# Designing a nanobody for a mixed greasy and charged face of a putative quinol monooxygenase

The target here was a putative quinol monooxygenase from Peribacillus, and the binder was a nanobody. The site posed a mixed chemical problem. One helical stretch carried several acids, with lysines and glutamines further along, while a neighboring strand and loop offered a greasy patch. A binder had to satisfy charge and bury oil within one small footprint. Everything below, structures and outcomes alike, was computed, and only experiments could confirm it.

Target sequence: MITMHGYMKINKDHRTEFLEKVKDVIAASRAETGNISYNLYENTQEQNHFVMLEEWQDEEAIEIHGKTEHFQNFLKLAQSFLLEAPVIKRIS

Starting nanobody: QVQLVESGGGSVQAGGSLRLSCAASGSNIRIYFGGWFRQAPGKEREGVAALIPLNGDTYYANSVKGRFTVSLDNAKNTVYLQMNSLKPEDTALYYCAALITDSDGRLTGSPLFYWGQGTQVTVSA

In silico complex, binder last:
């Protein structure tokens, strides 16, 4: 099992659009065979600061996820929502 | 370790052009996503342009659409931003960001996103 954290700082003017679009990537990611969990959390002390907490079966599951249309489309769209590049950490 | 090095910034008069480069150094790596962000004085950082090399998809902020072009040289692992018809409002510190994979396209590193130090672009009226 591999745990990934994706930290995102969202432009407040695009919060509603972000929360709507992120539902699509969450649903599609959870439907991937190798996905164990895929959940979005917000920092209660810093509005619009989010983390995606992800659990994957193995390295191949993450490789497959990275090549999906829903992941690629989300990265492209996120350019309009983000204040900076996301911070993606693999947790061991 | 991967490093991103931006270059090509400088001063230009309105209507001019500049080309920014972002070279990813390291062995057995590929750029999976390349993006440009900018921060103007007194403003929050914003996304400018992005490229997904696998399928060639691009994104541009509305303020730069039609004037800026993002591209990638796979052989050099370098992302470019061609900036034409520059305006004083484009004055900012420009940052490159990239999602890096190994040569097989696997997301195995930590961190996976890398930032450059930034390159200054100044556009005079």
């Amino acid at each position: 099992m591999i745990t990934m954290h994706g930290y995102m700082k969202i432009n407040k003017d695009h919060r509603t659009e972000f929360l709507e679009k992120v539902k699509d990537v969450i649903a599609a990611s959870r439907a991937e065979t190798g996905n164990i969990s895929y959940n979005l959390y917000e920092n209660t002390q810093e509005q619009n600061h989010f983390v995606m907490l992800e659990e994957w079966q193995d390295e191949e599951a993450i490789e497959i996820h990275g090549k999906t249309e829903h992941f690629q489309n989300f990265l492209k769209l996120a350019q309009s929502f983000l204040l900076e590049a996301p911070v993606i950490k693999r947790i061991s | 370790q991967v490093q991103l090095v931006e270059s090509g910034g400088g001063s230009v008069q309105a209507g001019g052009s500049l080309r920014l480069s972002c070279a990813a150094s390291g062995s057995n790596i590929r750029i999976y996503f390349g993006g440009w962000f900018r921060q103007a004085p007194g403003k929050e950082r914003e996304g400018v342009a992005a490229l997904i090399p696998l399928n060639g998809d691009t994104y541009y902020a509305n303020s730069v659409k039609g004037r800026f072009t993002v591209s990638l040289d796979n052989a050099k692992n370098t992302v470019y931003l061609q900036m034409n018809s520059l305006k004083p409002e484009d004055t900012a510190l420009y940052y490159c960001a990239a999602l890096i994979t190994d040569s097989d396209g696997r997301l195995t590193g930590s961190p996976l996103f890398y930032w450059g130090q930034g390159t200054q672009v100044t556009v005079s009226a």

Numbering is sequential along each chain, not an antibody scheme. In the starting model, the binder's CDR3 carried Arg106, which paired with target Glu63, and Phe113, which packed on target Ala85, Pro86 and Ile88. CDR1 placed Tyr32 against target Gly66 and Phe71, and CDR2 placed Asp57 against target Lys76. Each design below is compared with the baseline, meaning the best design so far.

## 1. L54E

Under L54E, the affinity of this binder was predicted not to move. In the baseline, Leu54 in CDR2 packed on target Gln72. Glu54 only grazed Gln72 and Lys67. One light contact at a polar edge replaced another, which may be why little changed. The baseline stayed as it was.

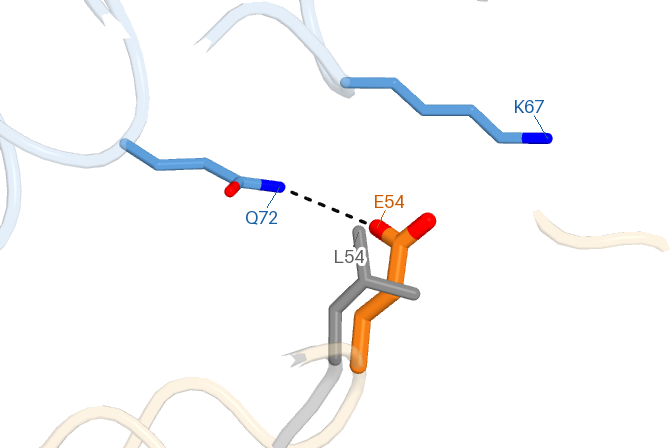
Close-up of L54E with target residues Lys67 and Gln72; the old side chain is gray, the new one orange and the target blue. Here and below, any dashes link polar atoms that lie close in one sampled model; some don't hold up in repeat predictions, and the text doesn't count them.

## 2. L54E/T108G/L112S

The L54E/T108G/L112S variant's affinity for the target was estimated to be higher than that of the baseline. In CDR3, Thr108 had only brushed target Glu59 and Arg90, whereas Gly108 made backbone hydrogen bonds to Glu63 and Arg90. Ser112 lost Leu112's packing and backbone pairing with target Ile88, and Arg106 lost its salt bridge with Glu63. Leu107 gained a backbone hydrogen bond to Glu63 and packing on Phe71. Glycine's flexibility may have helped the loop settle, but T108G and L112S were not separated. All three replacements entered the baseline.

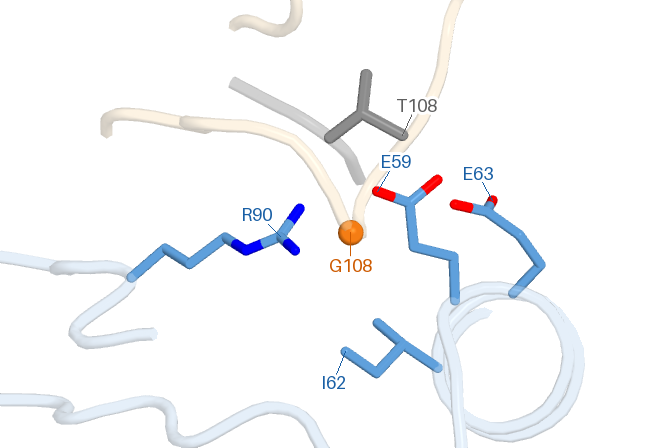
Close-up of T108G with target residues Glu59, Ile62, Glu63 and Arg90.

## 3. G35H/G108M

The G35H/G108M change seemed, by prediction, to hurt badly. Gly35 in CDR1 had no steady target contact, while Gly108 held its backbone bonds to target Glu63 and Arg90. With His35 and Met108, the model could not settle on a trustworthy binding arrangement, so new contacts can't be read. A bulky side chain at 108 may have disturbed the loop, though the pair leaves the blame open. The baseline was kept.

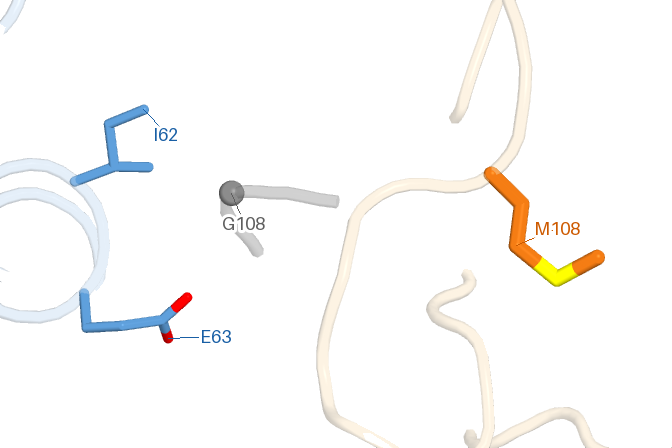
Close-up of G108M with target residues Ile62 and Glu63, the variant laid onto the earlier design's pose.

## 4. I52N/F113A

This was the binder carrying I52N/F113A, which was predicted to underperform the baseline by a wide margin. Ile52 in CDR2 had packed on target Gln72, and Phe113 in CDR3 on target Pro86. No reliable placement emerged for the variant. Both replacements removed greasy surface, a plausible reason for the loss, but their shares are unknown. Neither was carried forward.

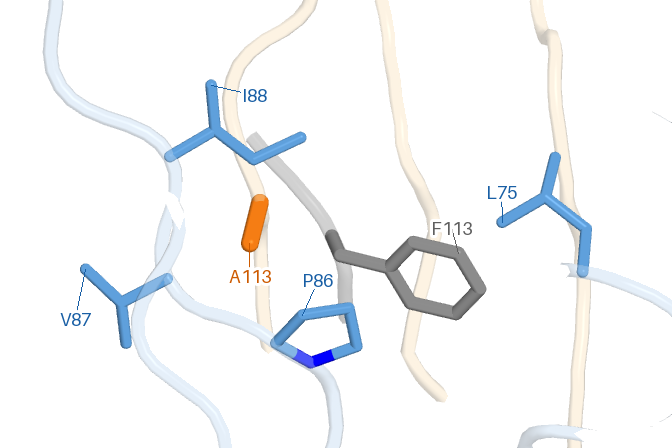
Close-up of F113A with target residues Leu75, Pro86, Val87 and Ile88.

## 5. E54I/L107P/G108S

With E54I/L107P/G108S included, the binder was expected to underperform the baseline. Leu107 had packed on target Ile62 and Phe71 and made a backbone hydrogen bond to Glu63; Pro107 kept none of this. Ser108 reached Glu63 through its side chain, but the backbone bonds of Gly108 to Glu63 and Arg90 were gone. Ile54 merely grazed Gln72. Proline's rigidity may have upset the loop, although three replacements were mixed here. The baseline did not change.

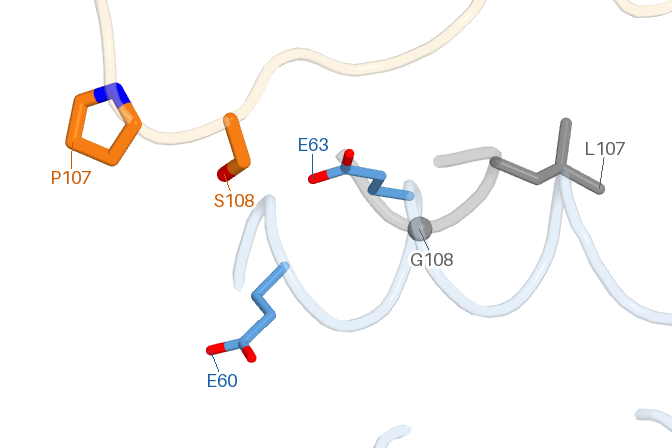
Close-up of G108S and L107P with target residues Glu60 and Glu63, the old binder laid onto the new pose.

## 6. A50V/F113E

Under A50V/F113E, the affinity of this binder was predicted to move sharply downward. Ala50 in CDR2 had lightly touched target Gln79, and Phe113 had packed on target Pro86. Again the model gave no dependable pose. A negative charge in place of an aromatic ring probably suited the greasy strand poorly, but A50V was never tested apart from it. The baseline stood.

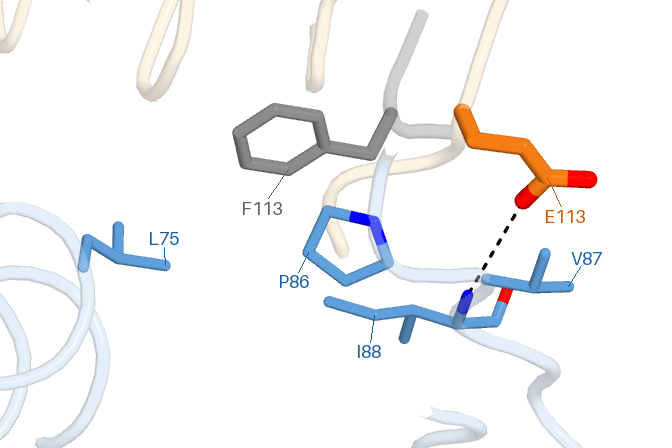
Close-up of F113E with target residues Leu75, Pro86, Val87 and Ile88.

## 7. P111N

The P111N variant's affinity for the target was estimated to be lower than that of the baseline. This was a single replacement, so the result belongs to it. Pro111 in CDR3 had packed on target Met4, and Asn111 found no steady partner. The backbone hydrogen bonds from Leu107 and Gly108 to target Glu63 also vanished, as did the one from Gly108 to Arg90. A polar side chain was likely a poor match for methionine. Pro111 stayed.

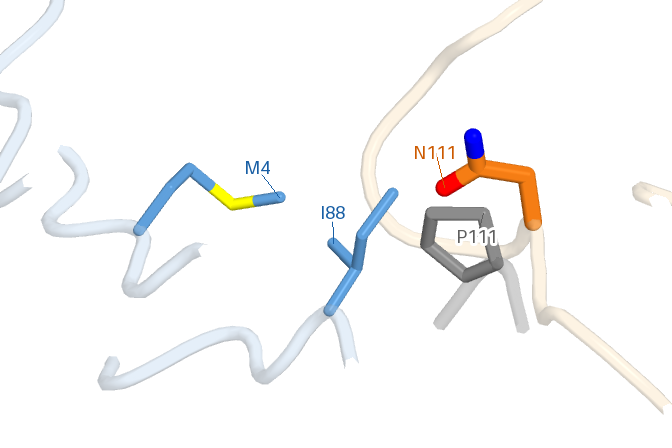
Close-up of P111N with target residues Met4 and Ile88.

## 8. G35M

The G35M change seemed, by prediction, to help. Gly35 had made no steady contact, whereas Met35 packed on target Gln79 and Ala85. Trp36 and Ala49 in the framework each gained a backbone hydrogen bond to Gln79. In exchange, Tyr59 let go of target Lys76, and Leu107 moved from Ile62 and Phe71 to Gly66. The added greasy surface is the likely reason, and this replacement was isolated. Met35 joined the baseline.

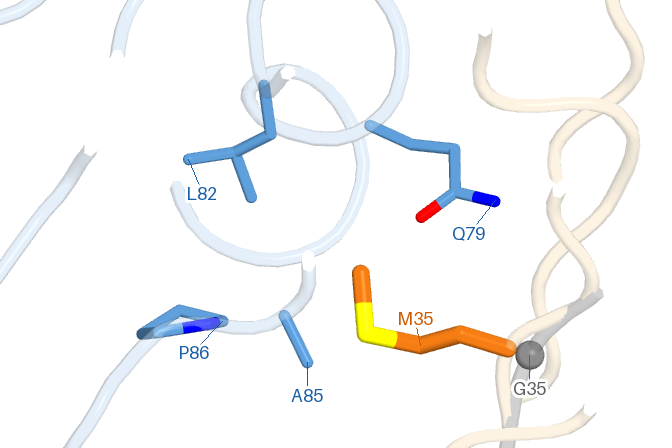
Close-up of G35M with target residues Gln79, Leu82, Ala85 and Pro86, the old binder laid onto the new pose.

## 9. P53R/R106Y

This was the binder carrying P53R/R106Y, which was predicted to outperform the baseline. Position 53 in CDR2 had no steady target contact before or after. Arg106 had formed a salt bridge with target Glu60 and packed on Glu63; Tyr106 instead hydrogen-bonded to Glu59 and packed on Glu59 and Glu63. Backbone bonds from Gly108 and Gly109 to target Arg90 were lost. Tyrosine can offer both a ring and a polar group, which may have offset the lost charge pair, but the contacts do not settle which replacement mattered. Both were carried forward.

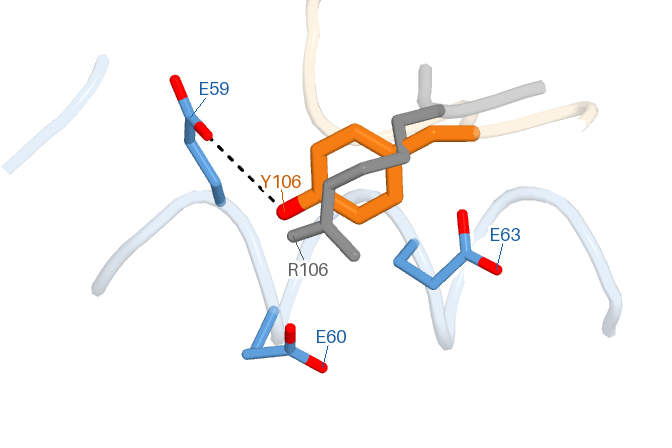
Close-up of R106Y with target residues Glu59, Glu60 and Glu63.

## 10. F33Y/Y106K/P111N

With F33Y/Y106K/P111N included, the binder was expected to fall far behind the baseline. Tyr33 in CDR1 kept Phe33's packing on target Leu75 and added a hydrogen bond to that residue's backbone. Lys106 lost Tyr106's contacts with Glu59 and kept only packing on Glu63. Residue 111 grazed target Ile88 either way. Leu107 lost its backbone bond to Glu63. These shifts do not fully explain so large a drop, and the three replacements cannot be separated. The baseline was retained.

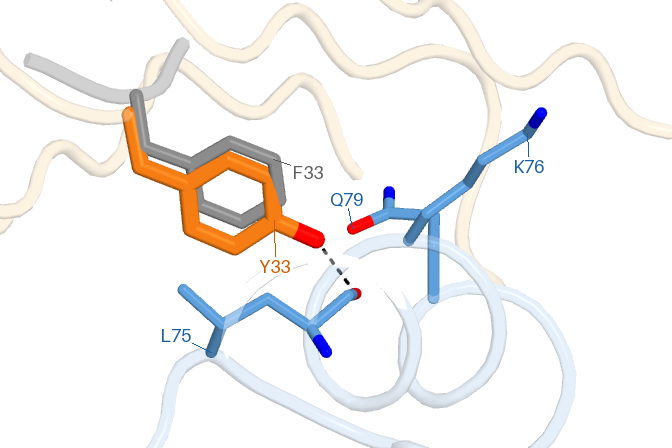
Close-up of F33Y with target residues Leu75, Lys76 and Gln79.

## 11. E54D/L107A

Under E54D/L107A, the affinity of this binder was predicted to move downward. Glu54 had packed on target Lys67, while Asp54 hydrogen-bonded to Gln72. Ala107 kept packing on Glu63 but lost Leu107's contact with Gly66 and its backbone hydrogen bond to Glu63. Alanine's smaller side chain may have covered too little, though E54D could have contributed. Neither was adopted.

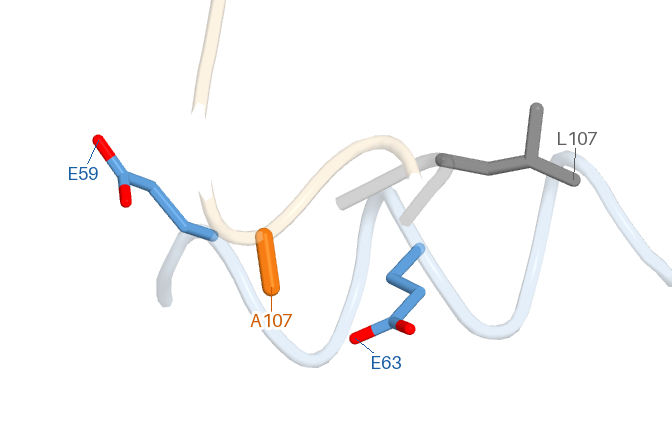
Close-up of L107A with target residues Glu59 and Glu63, the old binder laid onto the new pose.

## 12. F33V/S110M/F113H

The F33V/S110M/F113H variant's affinity for the target was estimated to be far lower than that of the baseline. Val33 only skimmed target Leu75, where Phe33 had packed. Met110 gave up Ser110's contacts with target Met4 and Arg90. His113 packed on Val87 instead of Ala85, Pro86 and Ile88. The loss of two phenylalanines probably weakened the greasy contact, but no single replacement can be blamed. The baseline held.

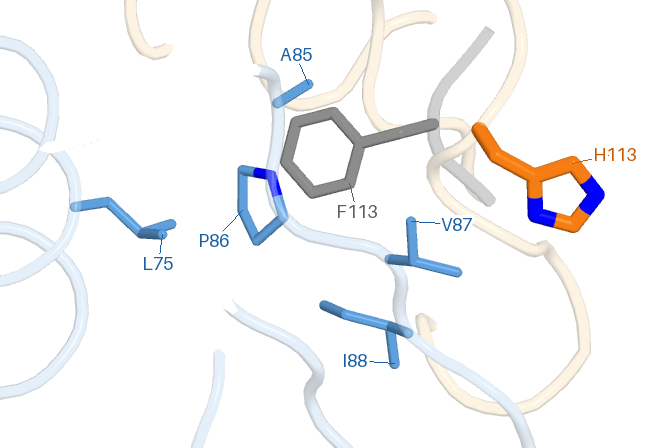
Close-up of F113H with target residues Leu75, Ala85, Pro86, Val87 and Ile88.

## 13. E54I/F113W

The E54I/F113W change seemed, by prediction, to hurt badly. Trp113 still packed on target Ala85, Pro86 and Ile88, just as Phe113 had. Ile54 swapped Glu54's packing on Lys67 for a faint touch on Gln72, and Ser110 lost target Arg90. Tryptophan's extra size may have strained the fit, but the contacts alone do not account for the size of the loss. The baseline was unchanged.

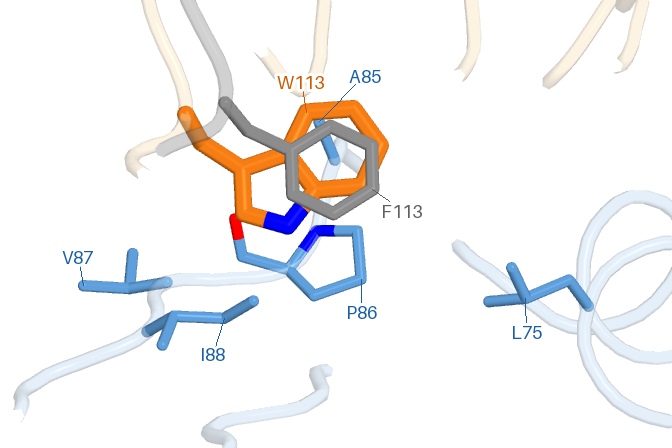
Close-up of F113W with target residues Leu75, Ala85, Pro86, Val87 and Ile88.

## 14. G108D

This was the binder carrying G108D, which was predicted to underperform the baseline by a wide margin. It was tested alone. Gly108 had made a backbone hydrogen bond to target Glu63. Asp108 lost that bond and sat near Glu59 and Glu63, all three negatively charged, and Leu107's own contacts with Glu63 disappeared. Repulsion between like charges is the likely reason. Gly108 remained.

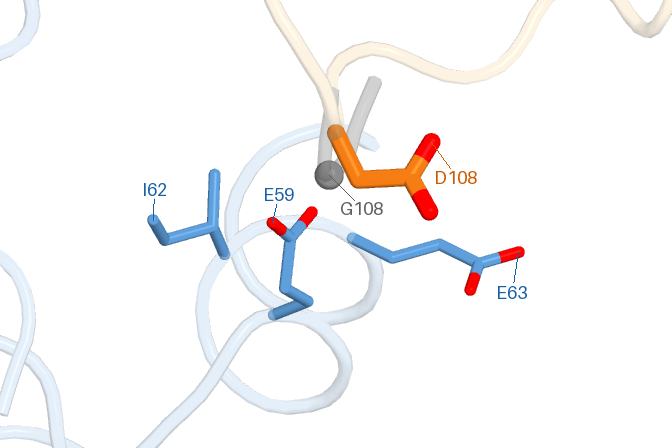
Close-up of G108D with target residues Glu59, Ile62 and Glu63.

## 15. N55Q/F113T

With N55Q/F113T included, the binder was expected to trail the baseline by a large margin. Asn55 in CDR2 had hydrogen-bonded to target Gln72, while Gln55 only packed there. Thr113 hydrogen-bonded to the backbones of target Pro86 and Ile88 but packed on Pro86 alone. Those new polar links apparently did not make up for the lost ring, though N55Q clouds the reading. The baseline kept both original residues.

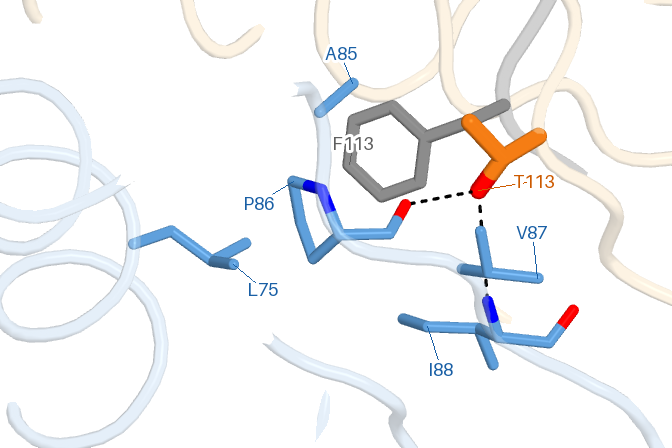
Close-up of F113T with target residues Leu75, Ala85, Pro86, Val87 and Ile88.

## 16. D104S/Y106R

Under D104S/Y106R, the affinity of this binder was predicted to move upward. Position 104 in CDR3 had no steady target contact before or after. Arg106, the starting residue restored, formed a salt bridge with target Glu60 and packed on Glu63, replacing Tyr106's contacts with Glu59 and Glu63. Glu54 now hydrogen-bonded to Gln72, and Tyr32 packed on Lys67. Arginine's positive charge suits this acidic stretch, but D104S may have shared in the gain. Both became part of the baseline.

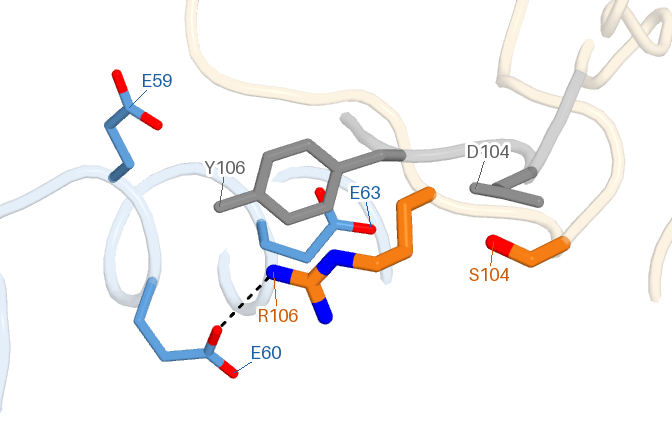
Close-up of Y106R and D104S with target residues Glu59, Glu60 and Glu63.

## 17. E54I/S104D

The E54I/S104D variant's affinity for the target was estimated to be far lower than that of the baseline. Ile54 packed on target Lys67 but lost Glu54's hydrogen bond to Gln72. Asp104, like Ser104, made no steady contact. Tyr32 also lost its contacts with Lys67 and its hydrogen bond to Gln72. Isoleucine cannot replace glutamate's polar contact, yet restoring Asp104 may have mattered as well. The baseline stayed.

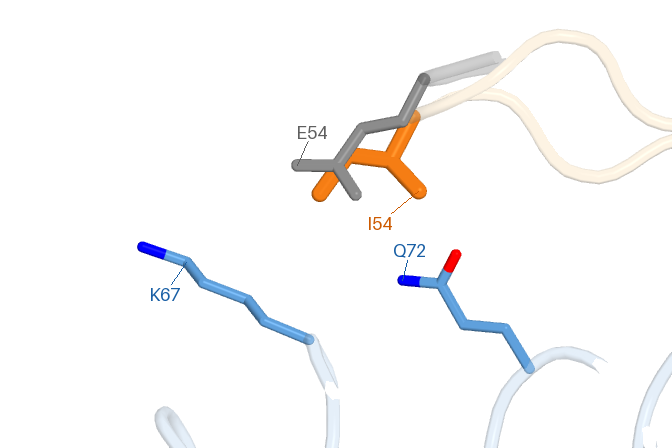
Close-up of E54I with target residues Lys67 and Gln72.

## 18. G108V/F113W

The G108V/F113W change seemed, by prediction, to hurt badly. Val108 had no steady contact, and Gly108's backbone hydrogen bond to target Glu63 was lost. Trp113 kept packing on Ala85, Pro86 and Ile88 and gained a hydrogen bond to the backbone of Pro86, but it lost Leu75. Arg106 picked up a salt bridge with Glu59. Added bulk at either position may have upset the fit; the pair does not show which. Neither was kept.

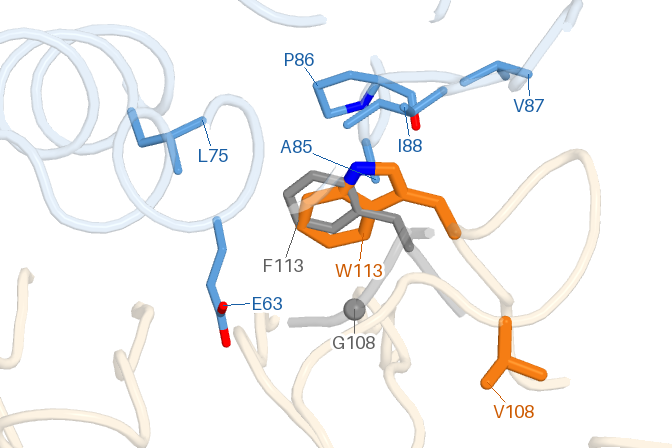
Close-up of F113W and G108V with target residues Glu63, Leu75, Ala85, Pro86, Val87 and Ile88.

## 19. Y32W/Y59D/G105R

This was the binder carrying Y32W/Y59D/G105R, which was predicted to underperform the baseline by a wide margin. Trp32 packed on target Gly66 and Lys67 but lost Tyr32's hydrogen bonds to Gln72 and the backbone of Gly66. Asp59 gave up Tyr59's packing on Gln79 and Ser80. Arg105 gained salt bridges with Glu59 and Glu63 but lost Gly105's backbone bond to Lys67. The new charge pairs apparently did not repay the other losses, whose shares are unknown. The baseline was left alone.

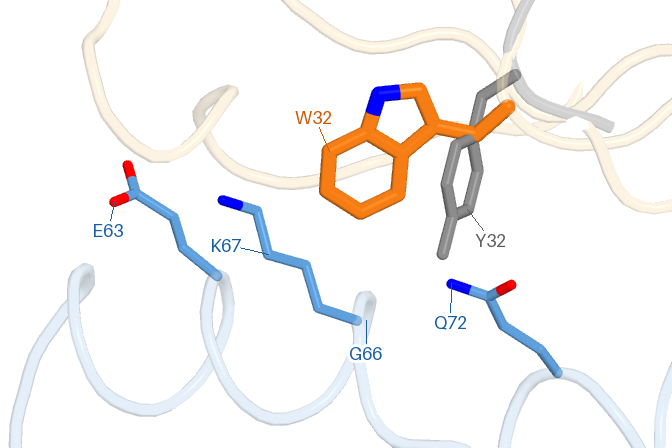
Close-up of Y32W with target residues Glu63, Gly66, Lys67 and Gln72.

## The final design

The best design overall was the one from D104S/Y106R. It differed from the start by G35M, P53R, L54E, D104S, T108G and L112S, and was predicted to bind far better.

Final nanobody: QVQLVESGGGSVQAGGSLRLSCAASGSNIRIYFGMWFRQAPGKEREGVAALIRENGDTYYANSVKGRFTVSLDNAKNTVYLQMNSLKPEDTALYYCAALITDSSGRLGGSPSFYWGQGTQVTVSA

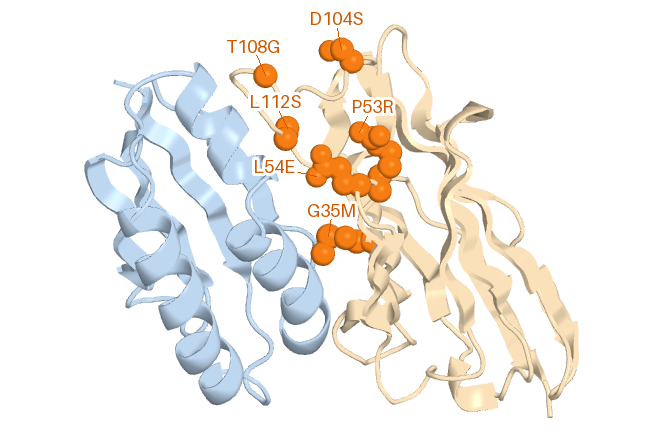
The whole final complex, with the target pale blue, the binder pale orange and the side chains that differ from the start shown as orange spheres.

## What this target wants from a binder

The predictions favored an aromatic anchor against the target's Leu75, Ala85, Pro86 and Ile88. Phe113 filled that role, and every set that replaced it, with Ala, Glu, His, Trp or Thr, fell far behind. Each set held another replacement too, so the case is strong but not isolated. Nearby, Met35 added useful greasy contact in a clean single test, and Pro111 was better left in place than changed to Asn.

Beside the target's Glu59, Glu60 and Glu63, the predictions favored a positive or hydrogen-bonding side chain at 106. Arg and Tyr both appeared in improved designs, while Lys appeared only in a poor combination. Position 108 called for glycine: Asp alone was costly, and Met, Ser and Val all sat in losing sets. Leu107 also looked worth keeping, though Pro and Ala there were tested only in company.

Toward Lys67 and Gln72, Glu54 was tolerated, no better than Leu when tested alone, while Ile54 appeared only in losing sets. Tyr32, with its ring and its hydrogen bonds, looked worth keeping on the same thin evidence. The things to avoid, as far as these predictions go, are negative charge near the target's acids, polar or undersized side chains against its greasy strand, and side chains on the glycine at 108.